Client: My target is a MoaD family protein from Eubacteriales: MIEIRLKTILGIVNLVGGLKEQKVYIEQDARVFDLLEILVLKYGHEFKQKIFDDSMEINRGIAMFINGRNIYALDGLKTKLCLGDEFLIFPPVGGG

My starting nanobody, numbered sequentially along its chain, is: QVQLQESGGGLVQAGGSLRLSCAASGRTLSGHAMGWFRQAPGKEREFVAAVLGRRGVTYNADSVKGRFTISRDNAKNTVSLQMNSLKPEDTAVYYCAAAFYDEDTEKFYEYWGQGTQVTVSS

Structure prediction before any mutation:
């Protein structure tokens, strides 16, 4: 079991219990999508709707970072998480 | 394609125990997230417990910590919720749920059962 630090900001904070930062424990060898599976169950439909669109794909403008690196510069949702990683979910910012 | 069927609900006296079971069909869900939610009359649906991964990391809502235990049987494709020291406040419809990311289609699915009633009398 490994510990991940989940960080959220803006409109996502209220969808994860009002916590800007929390510890999440997951299996060794878990990937980003595994973390998202448990967050969807734990925080429910409003969280899911914020992160995923009606086609069940990541909403445009949602960004996710591991230790400051965008996951799409890595393996996207298949990126492996490691002990002590900081995972940030960043919502779309307005003002187009 | 995935279907979830809850069982084990019923009427029980305060201080008693129940064990809920959720059988998944249509797809093996080992390694993915499965869990339980509940909704009491006049209240919003709330998270109860979940399990993730093949070895089964568990998560519990604070309101049930120490009283409810979630477990998974990967061979039977089922998840169970052992509920001990039940209180009238635990009265609710209990829903099984699963979250599944399909690596081939790159889509994220959420499945729900129909619910099973748990009633705790004083």

How does it sit?

Consultant: Every structure and binding effect here is computed rather than measured. The nanobody covers the target helix carrying E37 and L41. CDR1 hydrogen-bonds to E37, framework F37 and F47 rest against L41, CDR2 meets the target's Y25 to E27, and CDR3 reaches its F33, F52 and M56.

Client: What about A99F? That CDR3 alanine touches the target's E37 and L41.

Consultant: Predicted binding is about the same, so we keep the starting design. The ring adds target V40, K48, F52 and M56, but lost contacts in CDR1 and CDR2 may offset that.

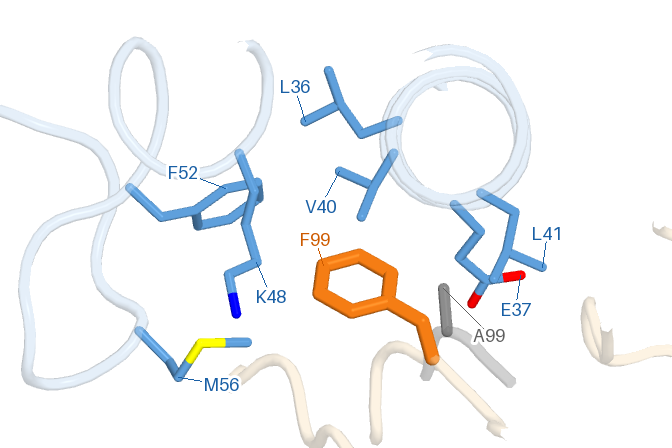
A99F near target V40, L41, F52 and M56, with the old side chain gray, the new one orange and target residues blue. The close-ups each come from a single predicted structure, whose polar contacts are dashed; the text follows the consensus of the predictions, so the two can differ.

Client: And F108S? This CDR3 ring lies against target L36, E37, V40 and F52, with a backbone hydrogen bond to M56.

Consultant: It is expected to hurt badly, and no reliable pose emerges. Small, polar serine probably cannot cover that largely hydrophobic patch.

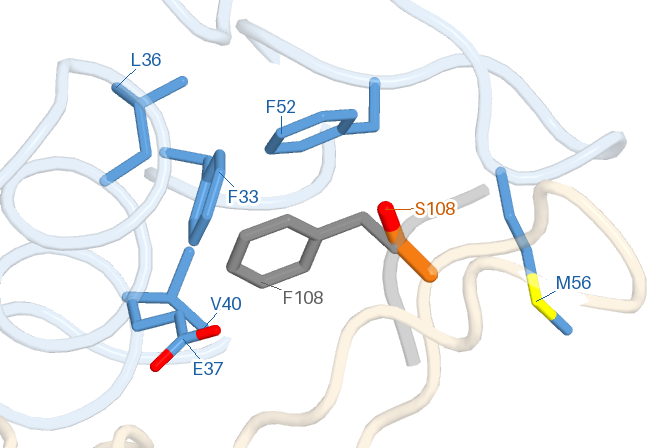
F108S laid onto the earlier pose, near target L36, V40 and F52.

Client: K107Q? The lysine only grazes target S55, M56 and E57.

Consultant: Predicted binding is weaker, although glutamine hydrogen-bonds to the S55 backbone and contacts M56. Losing a positive charge near E57 might be the cost.

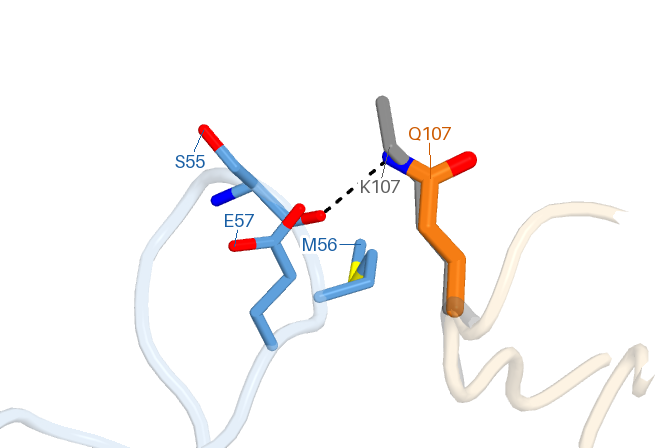
K107Q beside target S55, M56 and E57.

Client: Suppose we combine G56T/A99F/Y101F. G56 brushes target E27, A99 touches E37 and L41, and Y101 meets F33 and L77 while its backbone bonds to E37.

Consultant: Predicted binding is stronger, making this the current lead. T56 has no stable contact, F99 reaches target V40, K48, F52 and M56, and F101 keeps the tyrosine's contacts. The binder's F108 now meets target F33, L36, F52 and M56. A99F alone made no difference, so the gain presumably involves the other mutations, separately or in combination.

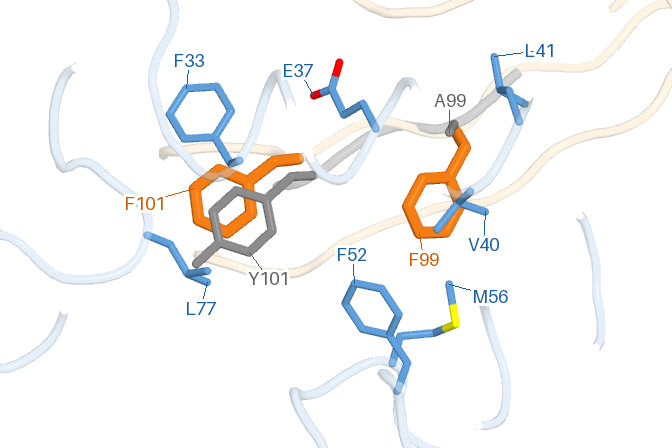
A99F and Y101F among target F33, E37, L41, F52 and L77.

Client: What of G31R/R54G/F99I? G31 skims target D34, R54's backbone bonds to E27, and F99 spans the patch from E37 to M56.

Consultant: Together they are expected to hurt. R31 forms a salt bridge with target D34 and G54 keeps the backbone bond, but I99 reaches only V40 and L41. That reduced coverage may matter, though no single mutation can be blamed.

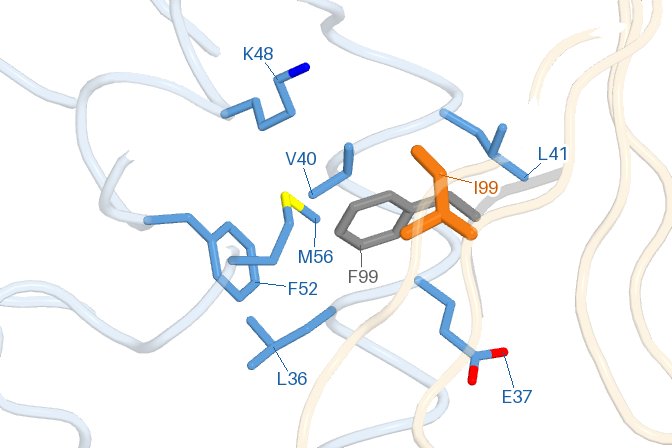
F99I near target V40, L41, K48, F52 and M56.

Client: A33V? This CDR1 alanine sits against target E37 and L41, with a backbone bond to E37.

Consultant: Predicted binding is much weaker, with no trustworthy pose. A branched side chain probably has no room so close to the helix.

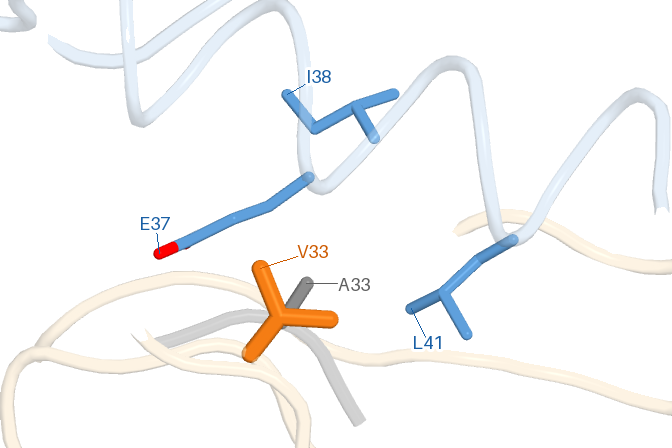
A33V beside target E37, I38 and L41.

Client: D104E, where the aspartate has no lasting target contact?

Consultant: Predicted binding is essentially unchanged, and the current lead stays. Glutamate finds no partner either, which likely explains why the extra length matters little.

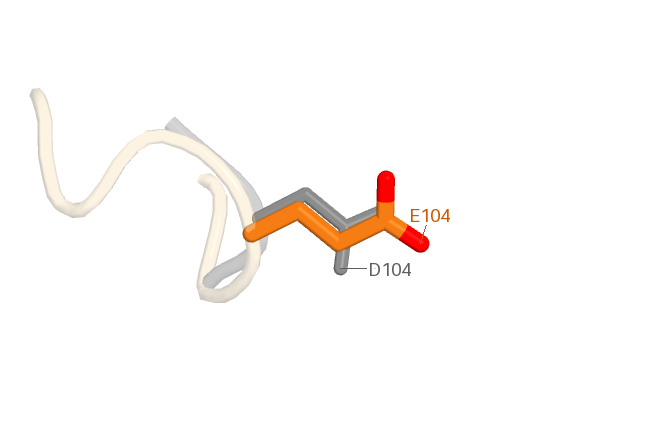
D104E, with no target residue close enough to draw.

Client: How about F108M, replacing the ring against target F33, L36, F52 and M56?

Consultant: Expect it to hurt greatly; the prediction settles on no dependable pose. Methionine is hydrophobic but flexible, which suggests the patch needs a ring's flat, rigid shape.

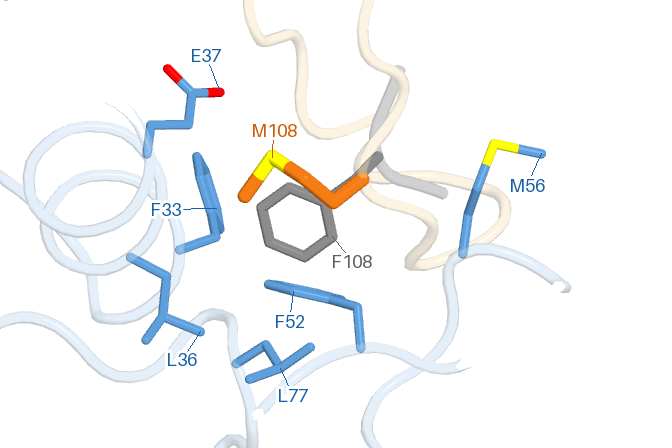
F108M near target F33, L36, F52 and M56.

Client: G35W? The glycine hardly touches target L41.

Consultant: That mutant has weaker predicted binding. Tryptophan reaches target V40 and L41, but the binder's H32 and A33 lose their hydrogen bonds to E37. Its bulk may push CDR1 off the helix.

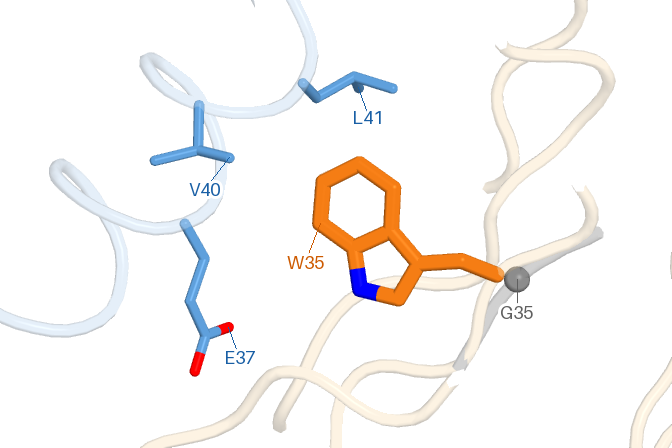
G35W near target E37, V40 and L41, with the old binder laid onto the new pose.

Client: Y59Q? This CDR2 tyrosine rests on target Y25 and I38 and hydrogen-bonds to the Y25 backbone.

Consultant: The mutation is expected to hurt. Glutamine merely brushes target K42, and the binder's V57 loses I26 and E27. The tyrosine seems to brace CDR2 against the target strand.

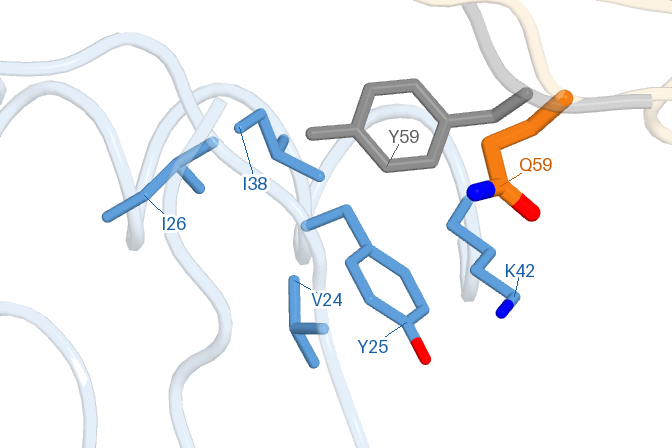
Y59Q near target Y25, I38 and K42.

Client: And L52S, where the leucine contacts target D34 and I38?

Consultant: Predicted binding is stronger, and this becomes the current lead. Serine hydrogen-bonds to target E27, although the binder's H32 loses its hold on E37. A small polar group probably suits these acidic surroundings better than leucine.

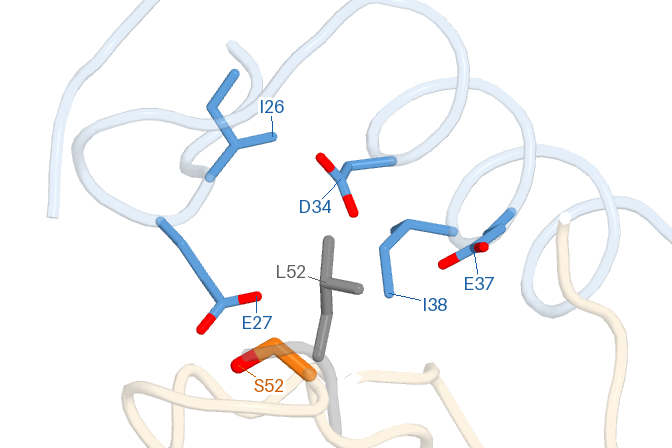
L52S among target E27, D34, E37 and I38.

Client: What does F108L do? The ring still lies on target F33, L36, F52 and M56.

Consultant: It leaves predicted binding far weaker. Leucine keeps F52 and M56 but trades F33 and L36 for V40 and K48, while the binder's F99 loses K48 and F52. As with serine and methionine, the missing ring is the likely cause.

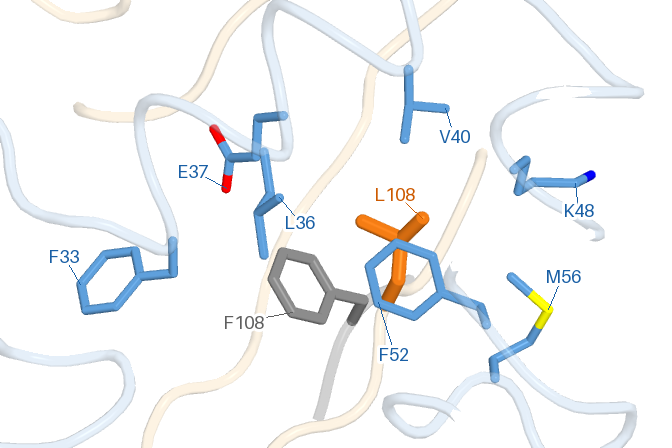
F108L near target F33, L36, V40, F52 and M56.

Client: R55A? The arginine contacts target E27, bonds to it through the backbone, and forms a salt bridge with D29.

Consultant: It is expected to help, so it joins the current lead. Alanine keeps only the backbone bond, while the binder's R54 settles against E27 and H32 regains its bond to target E37. Perhaps removing the long side chain lets the loops seat better, outweighing the salt bridge.

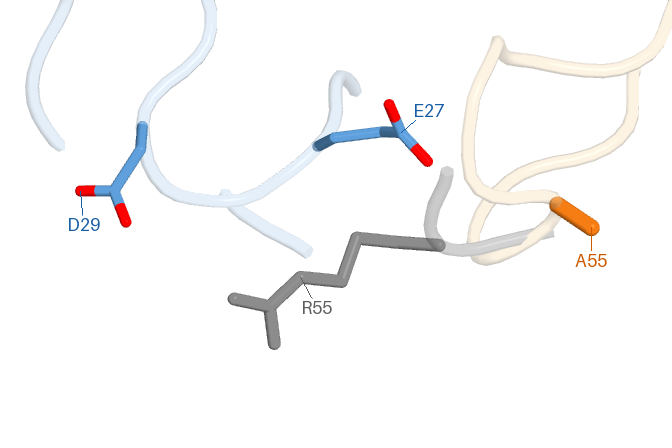
R55A beside target E27 and D29.

Client: Y59S, replacing the tyrosine on target Y25 and I38?

Consultant: Predicted binding comes out weaker. Serine makes no persistent contact, and the binder's T56 stops resting against target E27. Like glutamine, it apparently cannot replace the ring and its well-placed hydroxyl.

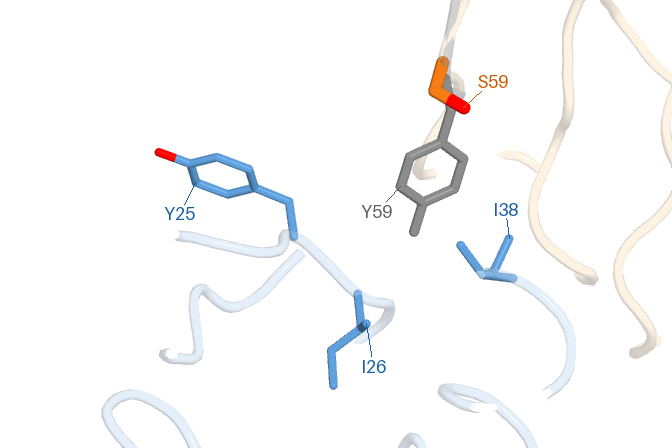
Y59S near target Y25, I26 and I38.

Client: F99N? In the current lead, that ring touches target V40, K48, F52 and M56.

Consultant: This is expected to hurt. Asparagine bonds to the target's E37 backbone and touches V40 and L41, but gives up K48, F52 and M56, while the binder's F108 loses F33. A polar amide probably fits this greasy patch poorly.

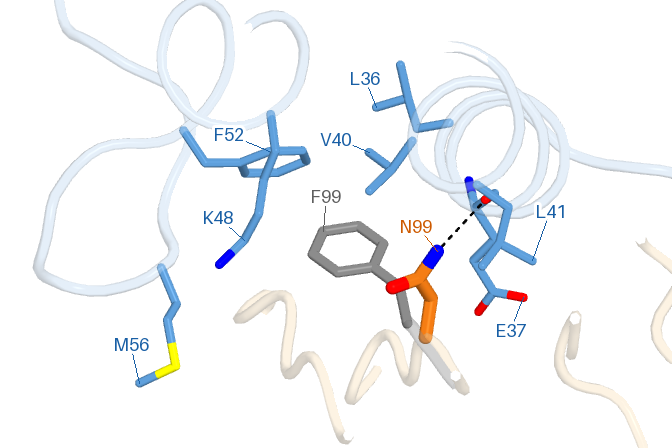
F99N near target E37, V40, L41, F52 and M56.

Client: And G35V, at the glycine just grazing target L41?

Consultant: Predicted binding is far weaker. Valine still scarcely touches L41, and the binder's H32 loses target E37. Crowding may shift CDR1, as with tryptophan, but the contacts don't explain so large a drop.

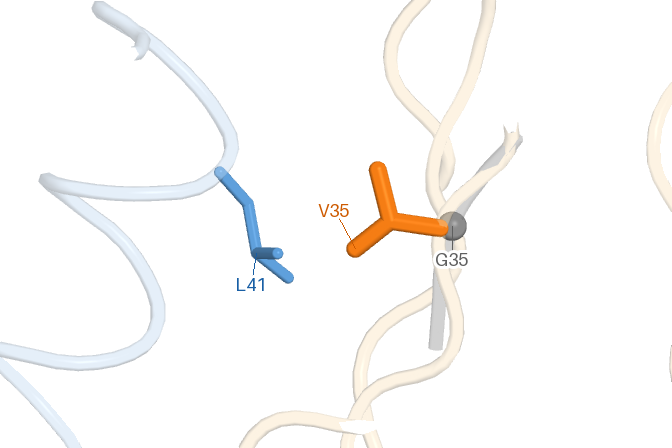
G35V beside target L41, with the old binder laid onto the new pose.

Client: Which design is best overall?

Consultant: The one carrying L52S/R55A/G56T/A99F/Y101F. Its predicted binding is much stronger than the starting design's, and its interface is modelled with confidence.

Its sequence is: QVQLQESGGGLVQAGGSLRLSCAASGRTLSGHAMGWFRQAPGKEREFVAAVSGRATVTYNADSVKGRFTISRDNAKNTVSLQMNSLKPEDTAVYYCAAFFFDEDTEKFYEYWGQGTQVTVSS

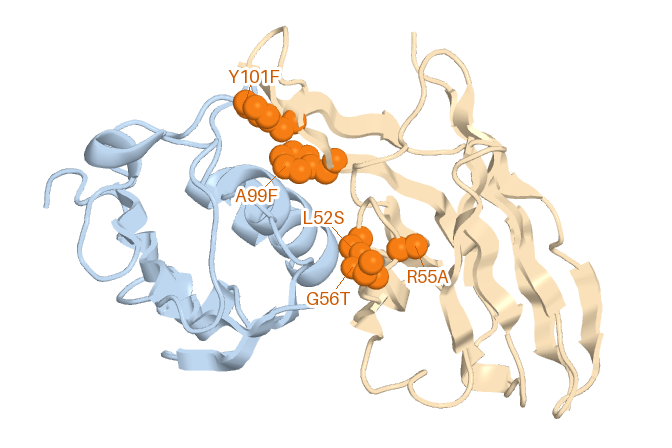
The final complex, with the target pale blue, the binder pale orange and the side chains that differ from the start as orange spheres.

Client: So what does this target want from a binder?

Consultant: The predictions favor aromatic rings over its hydrophobic surfaces. The clearest case is binder F108, against target F33, L36, F52 and M56. Binder Y59 supplies both a ring and a hydrogen bond at target Y25. F99 is preferred to asparagine, though on its own it only matched alanine.

Near the target helix, they favor keeping binder A33 and G35 small, with CDR1 bonded to target E37. Around target E27, they favor a small polar side chain at binder position 52 and alanine over arginine at 55, where the backbone supplies the bond. K107 is preferred to glutamine, while position 104 accepts either acidic residue.

They argue against removing the rings at binder positions 59 and 108 or adding bulk at 33 and 35. A new contact does not by itself mean stronger predicted binding, especially when neighboring residues lose theirs.